# A minibinder for a surface-adhesin E family protein from Novosphingobium sp.

Target sequence: MRIIKILAAAAVLQLCLAQPALADEPNWVRVTNSDNGESEHWIDSTSLKRKGDLVSYRERAEINDSDTDWASVIAFSQINCKTSMVHPVQLNITYTNGKSETVDNPDPEDWNAIEPDSVGSDIRDYVCKS

Starting binder sequence: MRELTEEEKREIRRRLAFAIFQGMEVTTDPEAYRAYLEETFSEVAEKFPPFNLTFEELLELVR

Predicted structure:
Amino acid sequence: MRIIKILAAAAVLQLCLAQPALADEPNWVRVTNSDNGESEHWIDSTSLKRKGDLVSYRERAEINDSDTDWASVIAFSQINCKTSMVHPVQLNITYTNGKSETVDNPDPEDWNAIEPDSVGSDIRDYVCKS
Amino acid sequence: MRELTEEEKREIRRRLAFAIFQGMEVTTDPEAYRAYLEETFSEVAEKFPPFNLTFEELLELVR
Repeated sequence: MRIIKILAAAAVLQLCLAQPALADEPNWVRVTNSDNGESEHWIDSTSLKRKGDLVSYRERAEINDSDTDWASVIAFSQINCKTSMVHPVQLNITYTNGKSETVDNPDPEDWNAIEPDSVGSDIRDYVCKS
Repeated sequence: MRELTEEEKREIRRRLAFAIFQGMEVTTDPEAYRAYLEETFSEVAEKFPPFNLTFEELLELVR
């Protein structure tokens, strides 16, 4: 009786582990590099969500030769494709020692204008094309 | 460094992380990046007025 209950619990756990990770797997597309080659910027093409002029997306920045001890950043951001403004919502920062942390933007009105010919302008061009 | 609490240091670092990430993305050259950081760091410093934090003191917190 109790052996049967253990086997049933194991079966339920296996089903939870077998949930389709493919639907949640990122597809990283290399969109641009900084001019000096100090960073490479990738967009998760499966993360794009569009509501009117707003596009939400996940970015991965691989960072070399920065003044910080950042190795990479996964950012959740929004772009307003009509105004060319960007709002960073959350950062997952991975440091050069392998530790990471997640920080949320405390300012919901932190929108920034994207300069022409910037990394951000290349990202805007990618995510705003439909 | 002033007598900042650990919670204040954490909050400052969080705000500076967003300034750094955004500056790297929205600006085109080192001069524009530095100007962006000086402006955004000054805005962070204004939220903690008893400490009178300078740009260099804020920069040390993110290292």

Every structure and every effect on binding described here comes from computation, not experiment.

## Along helix 1

What happens when the binder takes M24→A and E25→N late in helix 1, plus T28→V in the following loop? Predicted affinity stays about level. N25 trades a like-charge pairing with target E59 for a hydrogen bond, but A24 no longer reaches target I63, and V28 loses threonine's side-chain hydrogen bond to target E115. Gains and losses may cancel, and the starting sequence remains the working design.

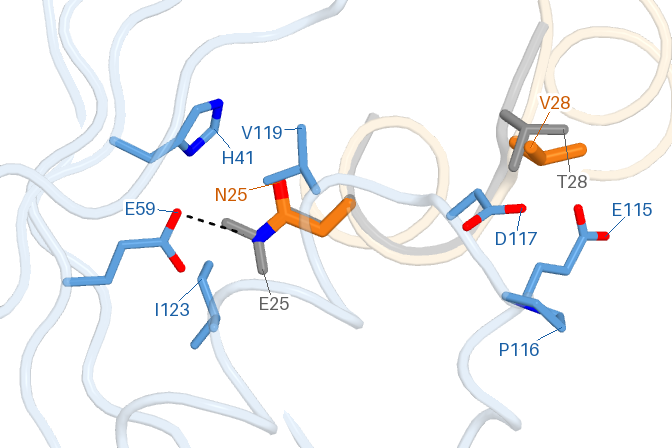
Binder E25→N and T28→V near target E59, E115 and V119, with old side chains gray, new ones orange and target residues blue. Here and below, any dashes link polar atoms that lie close in one sampled model; the discussion ignores those that don't recur across predictions.

How does the binder fare with F18→M, midway along helix 1? Predicted binding is stronger, and this variant becomes the working design. Methionine gives up the ring's contacts with target V89 and Q90 but still lies against P88, L91 and V103 through N105. Binder R13 also gains a hydrogen bond to target Y95 and a salt bridge to target E101. A flexible nonpolar chain may let the helix settle more comfortably.

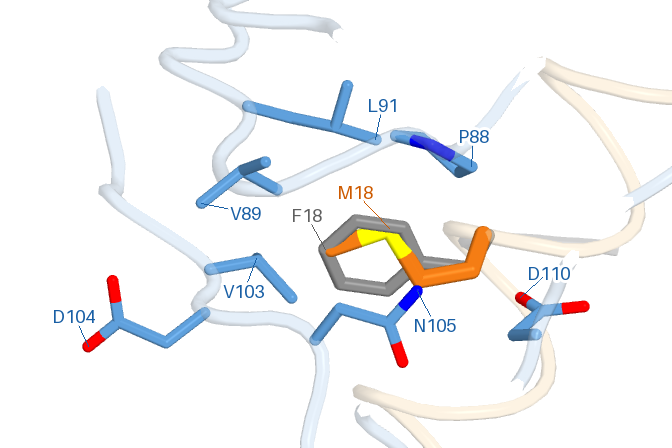
Binder F18→M among target P88, L91, V103 and N105.

What comes of pairing E8→L with R15→Y, both in helix 1? Predicted affinity rises, and both replacements join the working design. Binder position 8 has no lasting contact either way, while Y15 rests on target P106 as arginine did. Aromatic rings sit well against proline, which makes tyrosine a plausible contributor, though the two replacements are not tested separately.

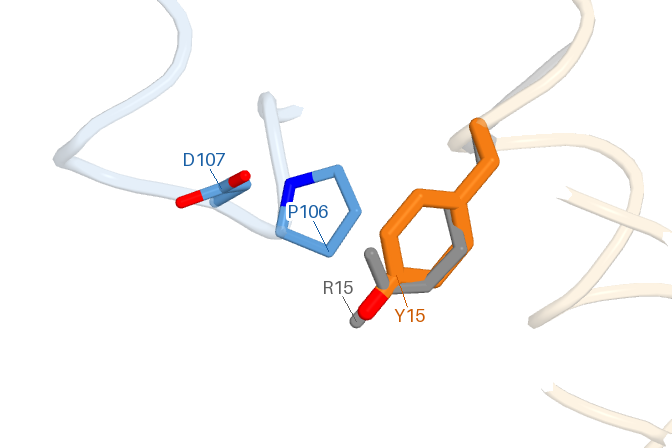
Binder R15→Y beside target P106 and D107.

## The binder's C-terminus and the middle of helix 1

Does R63→F, at the binder's C-terminus, make a difference? Predicted affinity falls sharply, so R63 stays. Its backbone hydrogen bond to target D69 gives way to a phenylalanine that only grazes target T68. Binder I20 also leaves target T68, and binder R13 loses its links to target Y95 and E101. A positive charge probably suits the acidic loop around target D69 better than a nonpolar ring.

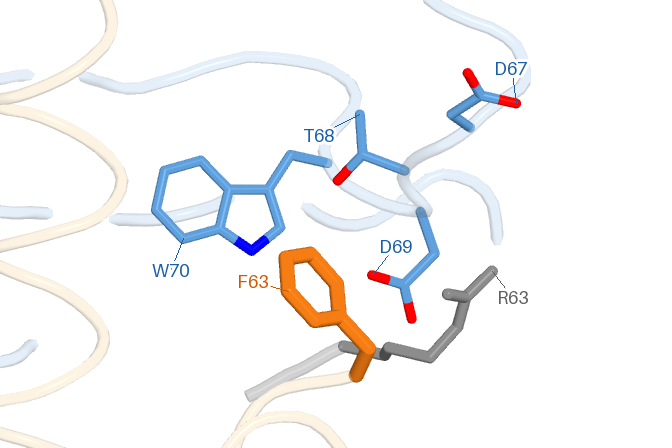
Binder R63→F by the target loop from D67 to W70.

What does R14→K do in helix 1? Predicted binding is essentially unchanged, and the working design keeps R14. Lysine still touches target V103 and P106 but lacks arginine's hydrogen bond to the backbone of target D104, suggesting that this bond adds little.

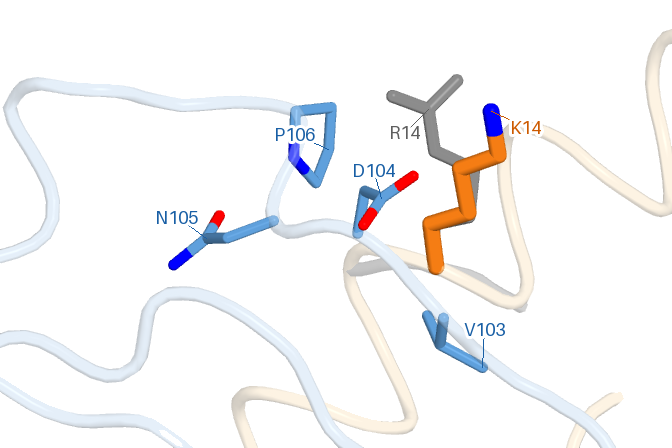
Binder R14→K alongside target V103 through P106.

How do R13→H and R14→H in helix 1 combine with V62→A in helix 3? Predicted binding is weaker, and the variant is dropped. H14 preserves arginine's contacts. H13 hydrogen-bonds to target E101 but loses the salt bridge there and the bond to target Y95, while A62 gives up a faint touch on target W70. The shorter, mostly neutral histidine at 13 is a reasonable suspect, although the cause is not isolated.

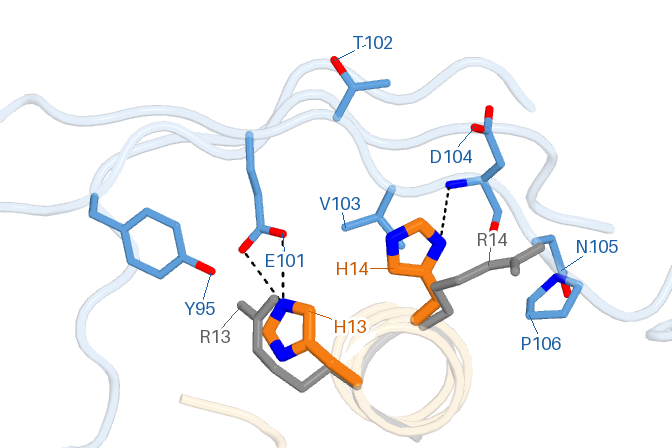
Binder R13→H and R14→H with target Y95, E101, V103 and P106.

What follows from M18→S in the middle of helix 1? There is a large decrease in predicted affinity, so M18 is retained. Serine reaches only target N105, abandoning P88, L91, V103 and D104. Since phenylalanine and methionine both cover this largely nonpolar patch, serine seems too small and polar for it.

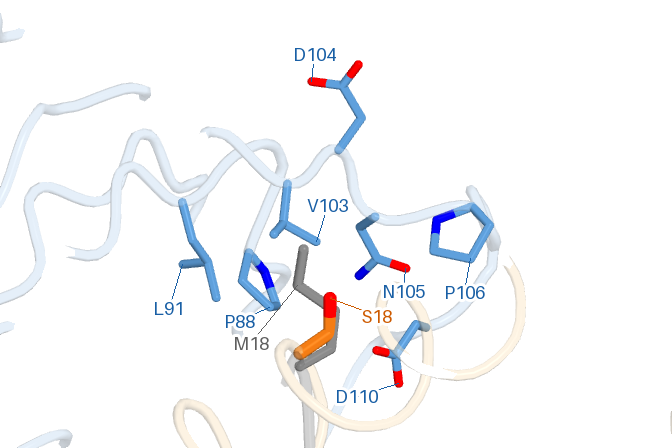
Binder M18→S facing target P88, L91, V103 and N105.

Where do Y15→K in helix 1 and Y33→F in helix 2 leave the design? Predicted binding is much weaker, and neither is kept. K15 loses hold of target P106, and F33 loses a marginal contact with target D67. Binder R14, I20 and M24 also part from target P106, T68 and I63, respectively. Removing the ring at 15 may loosen the whole helix, but position 33 could share the blame.

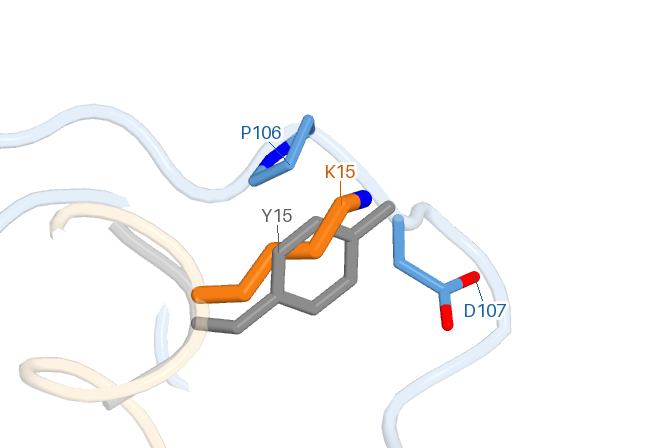
Binder Y15→K near target P106 and D107.

## Around the junction of helices 1 and 2

What is the effect of M24→R in helix 1 together with V62→A in helix 3? Predicted affinity holds about steady, leaving the working design as it is. R24 exchanges a nonpolar contact with target I63 for a salt bridge to target D65, apparently an even trade. Alanine at 62, like valine, only brushes target W70.

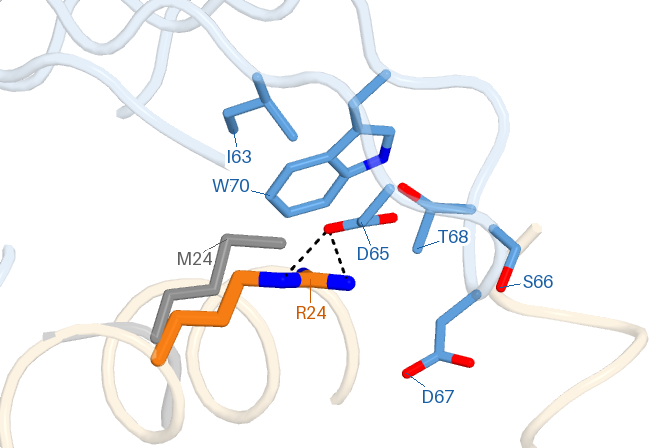
Binder M24→R with target I63, D65 and W70.

What about T28→P in the loop and T40→K in helix 2? Predicted binding hardly moves, and neither is adopted. Proline stays against target E115 but leaves S118. K40 forms a salt bridge to target D110 and a hydrogen bond to target N112, where threonine had no stable contact. Losses elsewhere, including binder R13's bond to target Y95, may offset these additions.

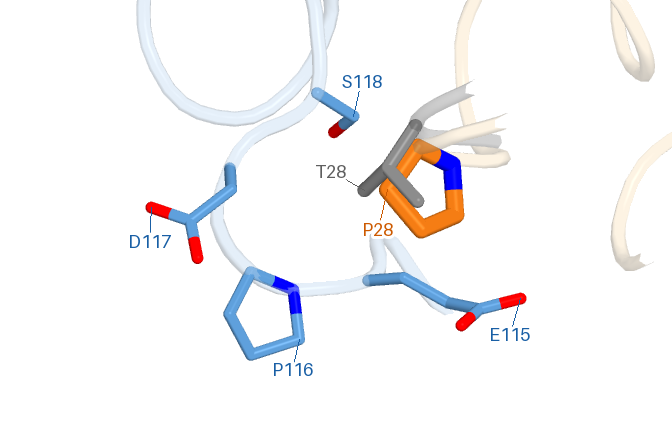
Binder T28→P beside target E115 through S118.

How does helix 1 respond to F21→Y, E25→K and V26→K? Predicted affinity is about the same, so the working design stands. Y21 keeps the ring's contacts with target W70, V73, A75 and L91 and hydrogen-bonds to target E59. K25 and K26 form salt bridges to target E59 and E115, respectively. These favorable-looking contacts do not explain the flat result; the cost of taking polar groups out of water is one possibility.

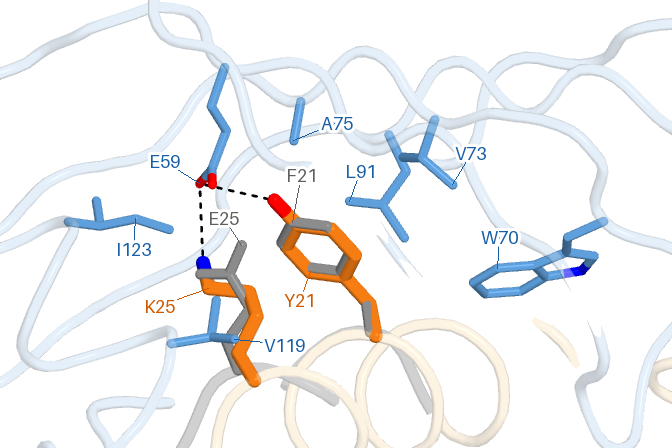
Binder F21→Y and E25→K among target E59, W70, L91 and V119.

What if helix 1 instead carries F21→V and E25→A? Predicted affinity decreases, and the variant is set aside. Valine touches target W70 and L91 but falls short of V73 and A75. A25 keeps the backbone bond to target G120 and removes the like charge near target E59, while binder V26 and Y36 lose hydrogen bonds to the target. An underfilled pocket at 21 may outweigh the relief of repulsion.

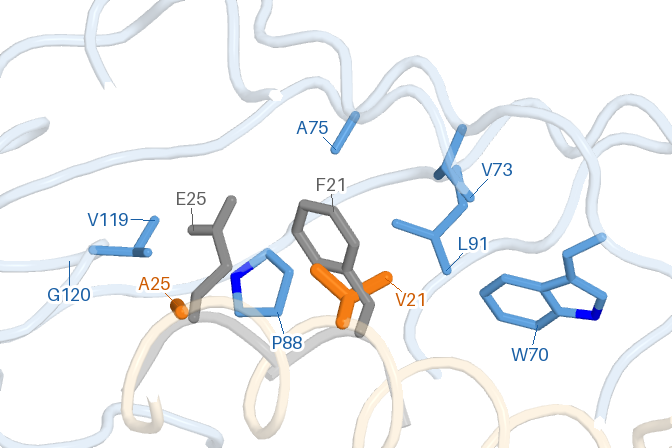
Binder F21→V and E25→A with target W70, V73, L91 and G120.

What results from R14→Q, F21→L and E25→D, all in helix 1? Predicted binding is far weaker, and none is carried forward. The variant cannot be placed reliably on the target, so there are no new contacts to interpret. Aspartate retains the negative charge at 25 and glutamine removes a positive one at 14, but no single replacement can be blamed.

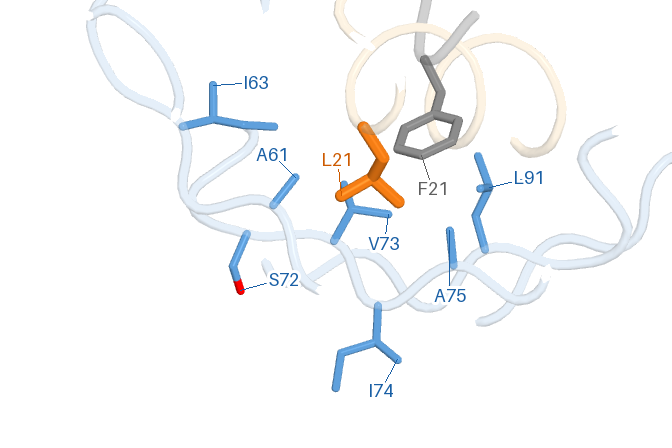
Binder F21→L, laid onto the working design's pose, near target I63, V73, A75 and L91.

What does M24→R in helix 1 do alone? Predicted affinity shows no real change, and M24 remains. Contact with target I63 again gives way to a salt bridge with target D65. This position appears to straddle nonpolar and acidic surface, so either chemistry serves.

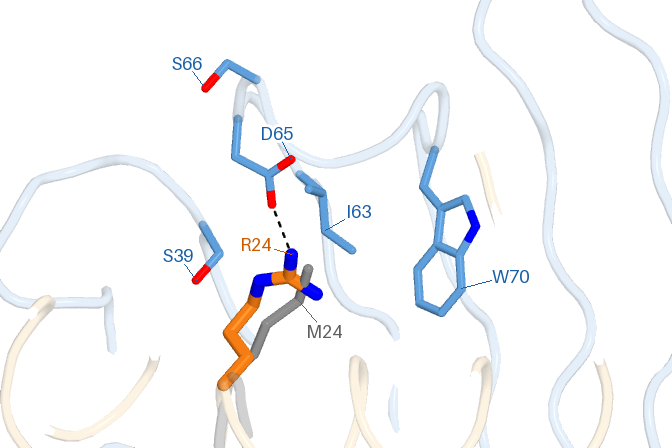
Binder M24→R near target S39, I63 and D65.

How do F21→I and E25→K in helix 1 work with T28→K in the loop? Predicted affinity increases, and all three enter the working design. I21 holds target W70, V73 and L91, though not A75. K25 turns the like-charge pairing with target E59 into a salt bridge. K28 leaves target E115 to lie along S34, S118 and V119, with a backbone hydrogen bond to D35 and a salt bridge to D122. Because K25 also appears in a variant with no gain, the benefit probably depends on its companions.

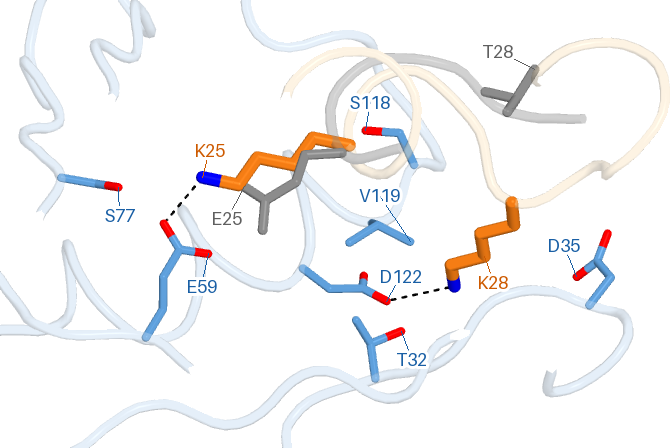
Binder E25→K and T28→K among target D35, E59, S118 and D122.

What changes with Y15→F in helix 1 plus Y36→F and T40→K in helix 2? Predicted affinity falls steeply, and the variant is discarded. F36 meets target N112 and K40 forms a salt bridge to target D110, both from previously idle positions. However, F15 loses target P106, binder K28 loses its bond to target D35, and binder M24 and P30 separate from target H41 and N36. A ring alone may not suffice at 15, though the helix 2 replacements could also be responsible.

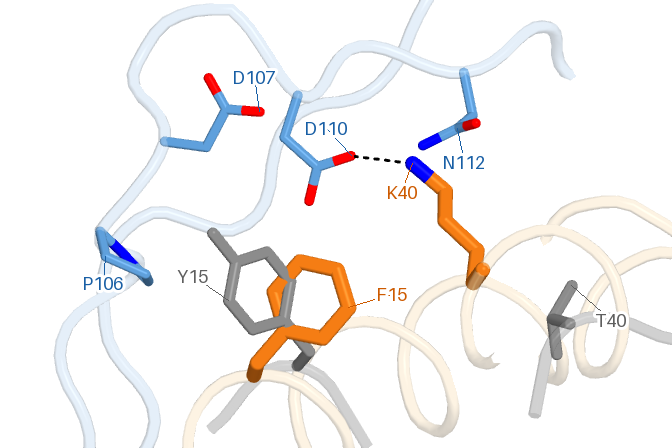
Binder Y15→F and T40→K with target P106, D110 and N112.

## The whole interface

The best design carries E8→L, R15→Y, F18→M, F21→I, E25→K and T28→K. Its predicted binding is far stronger than that of the start, and its interface is modelled with confidence.

Final binder sequence: MRELTEELKREIRRYLAMAIIQGMKVTKDPEAYRAYLEETFSEVAEKFPPFNLTFEELLELVR

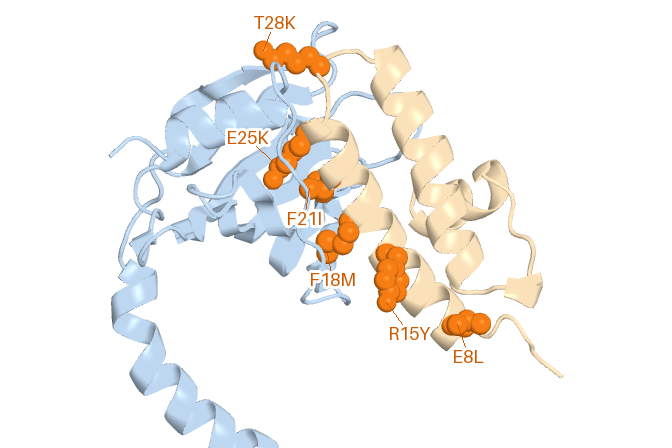
The final complex, with the target pale blue, the binder pale orange and side chains that differ from the start as orange spheres.

The predictions favor a nonpolar core on binder helix 1. Methionine at 18 covers target P88, L91 and V103, outperforming phenylalanine and, by a wide margin, serine. Binder A17, I20 and I21 gather around target W70. Position 21 appears to need enough bulk to reach target V73, as isoleucine and the aromatic rings do, although it is never varied alone.

Around this core, the predictions favor positive side chains facing target acids: binder R13 with E101, K25 with E59, K28 with D122 and R63 with D69. They also favor binder Y15 against target P106, with the caveat that every change at 15 comes with others. Binder position 14 accepts arginine or lysine, and 24 accepts methionine or arginine.

The clearest things to avoid in the binder are a small polar residue at 18 and phenylalanine at 63. Replacing R13 or Y15, or shrinking 21 to valine, also looks risky. An added salt bridge does not by itself ensure higher predicted affinity, so each one should be weighed against the contacts lost along with it.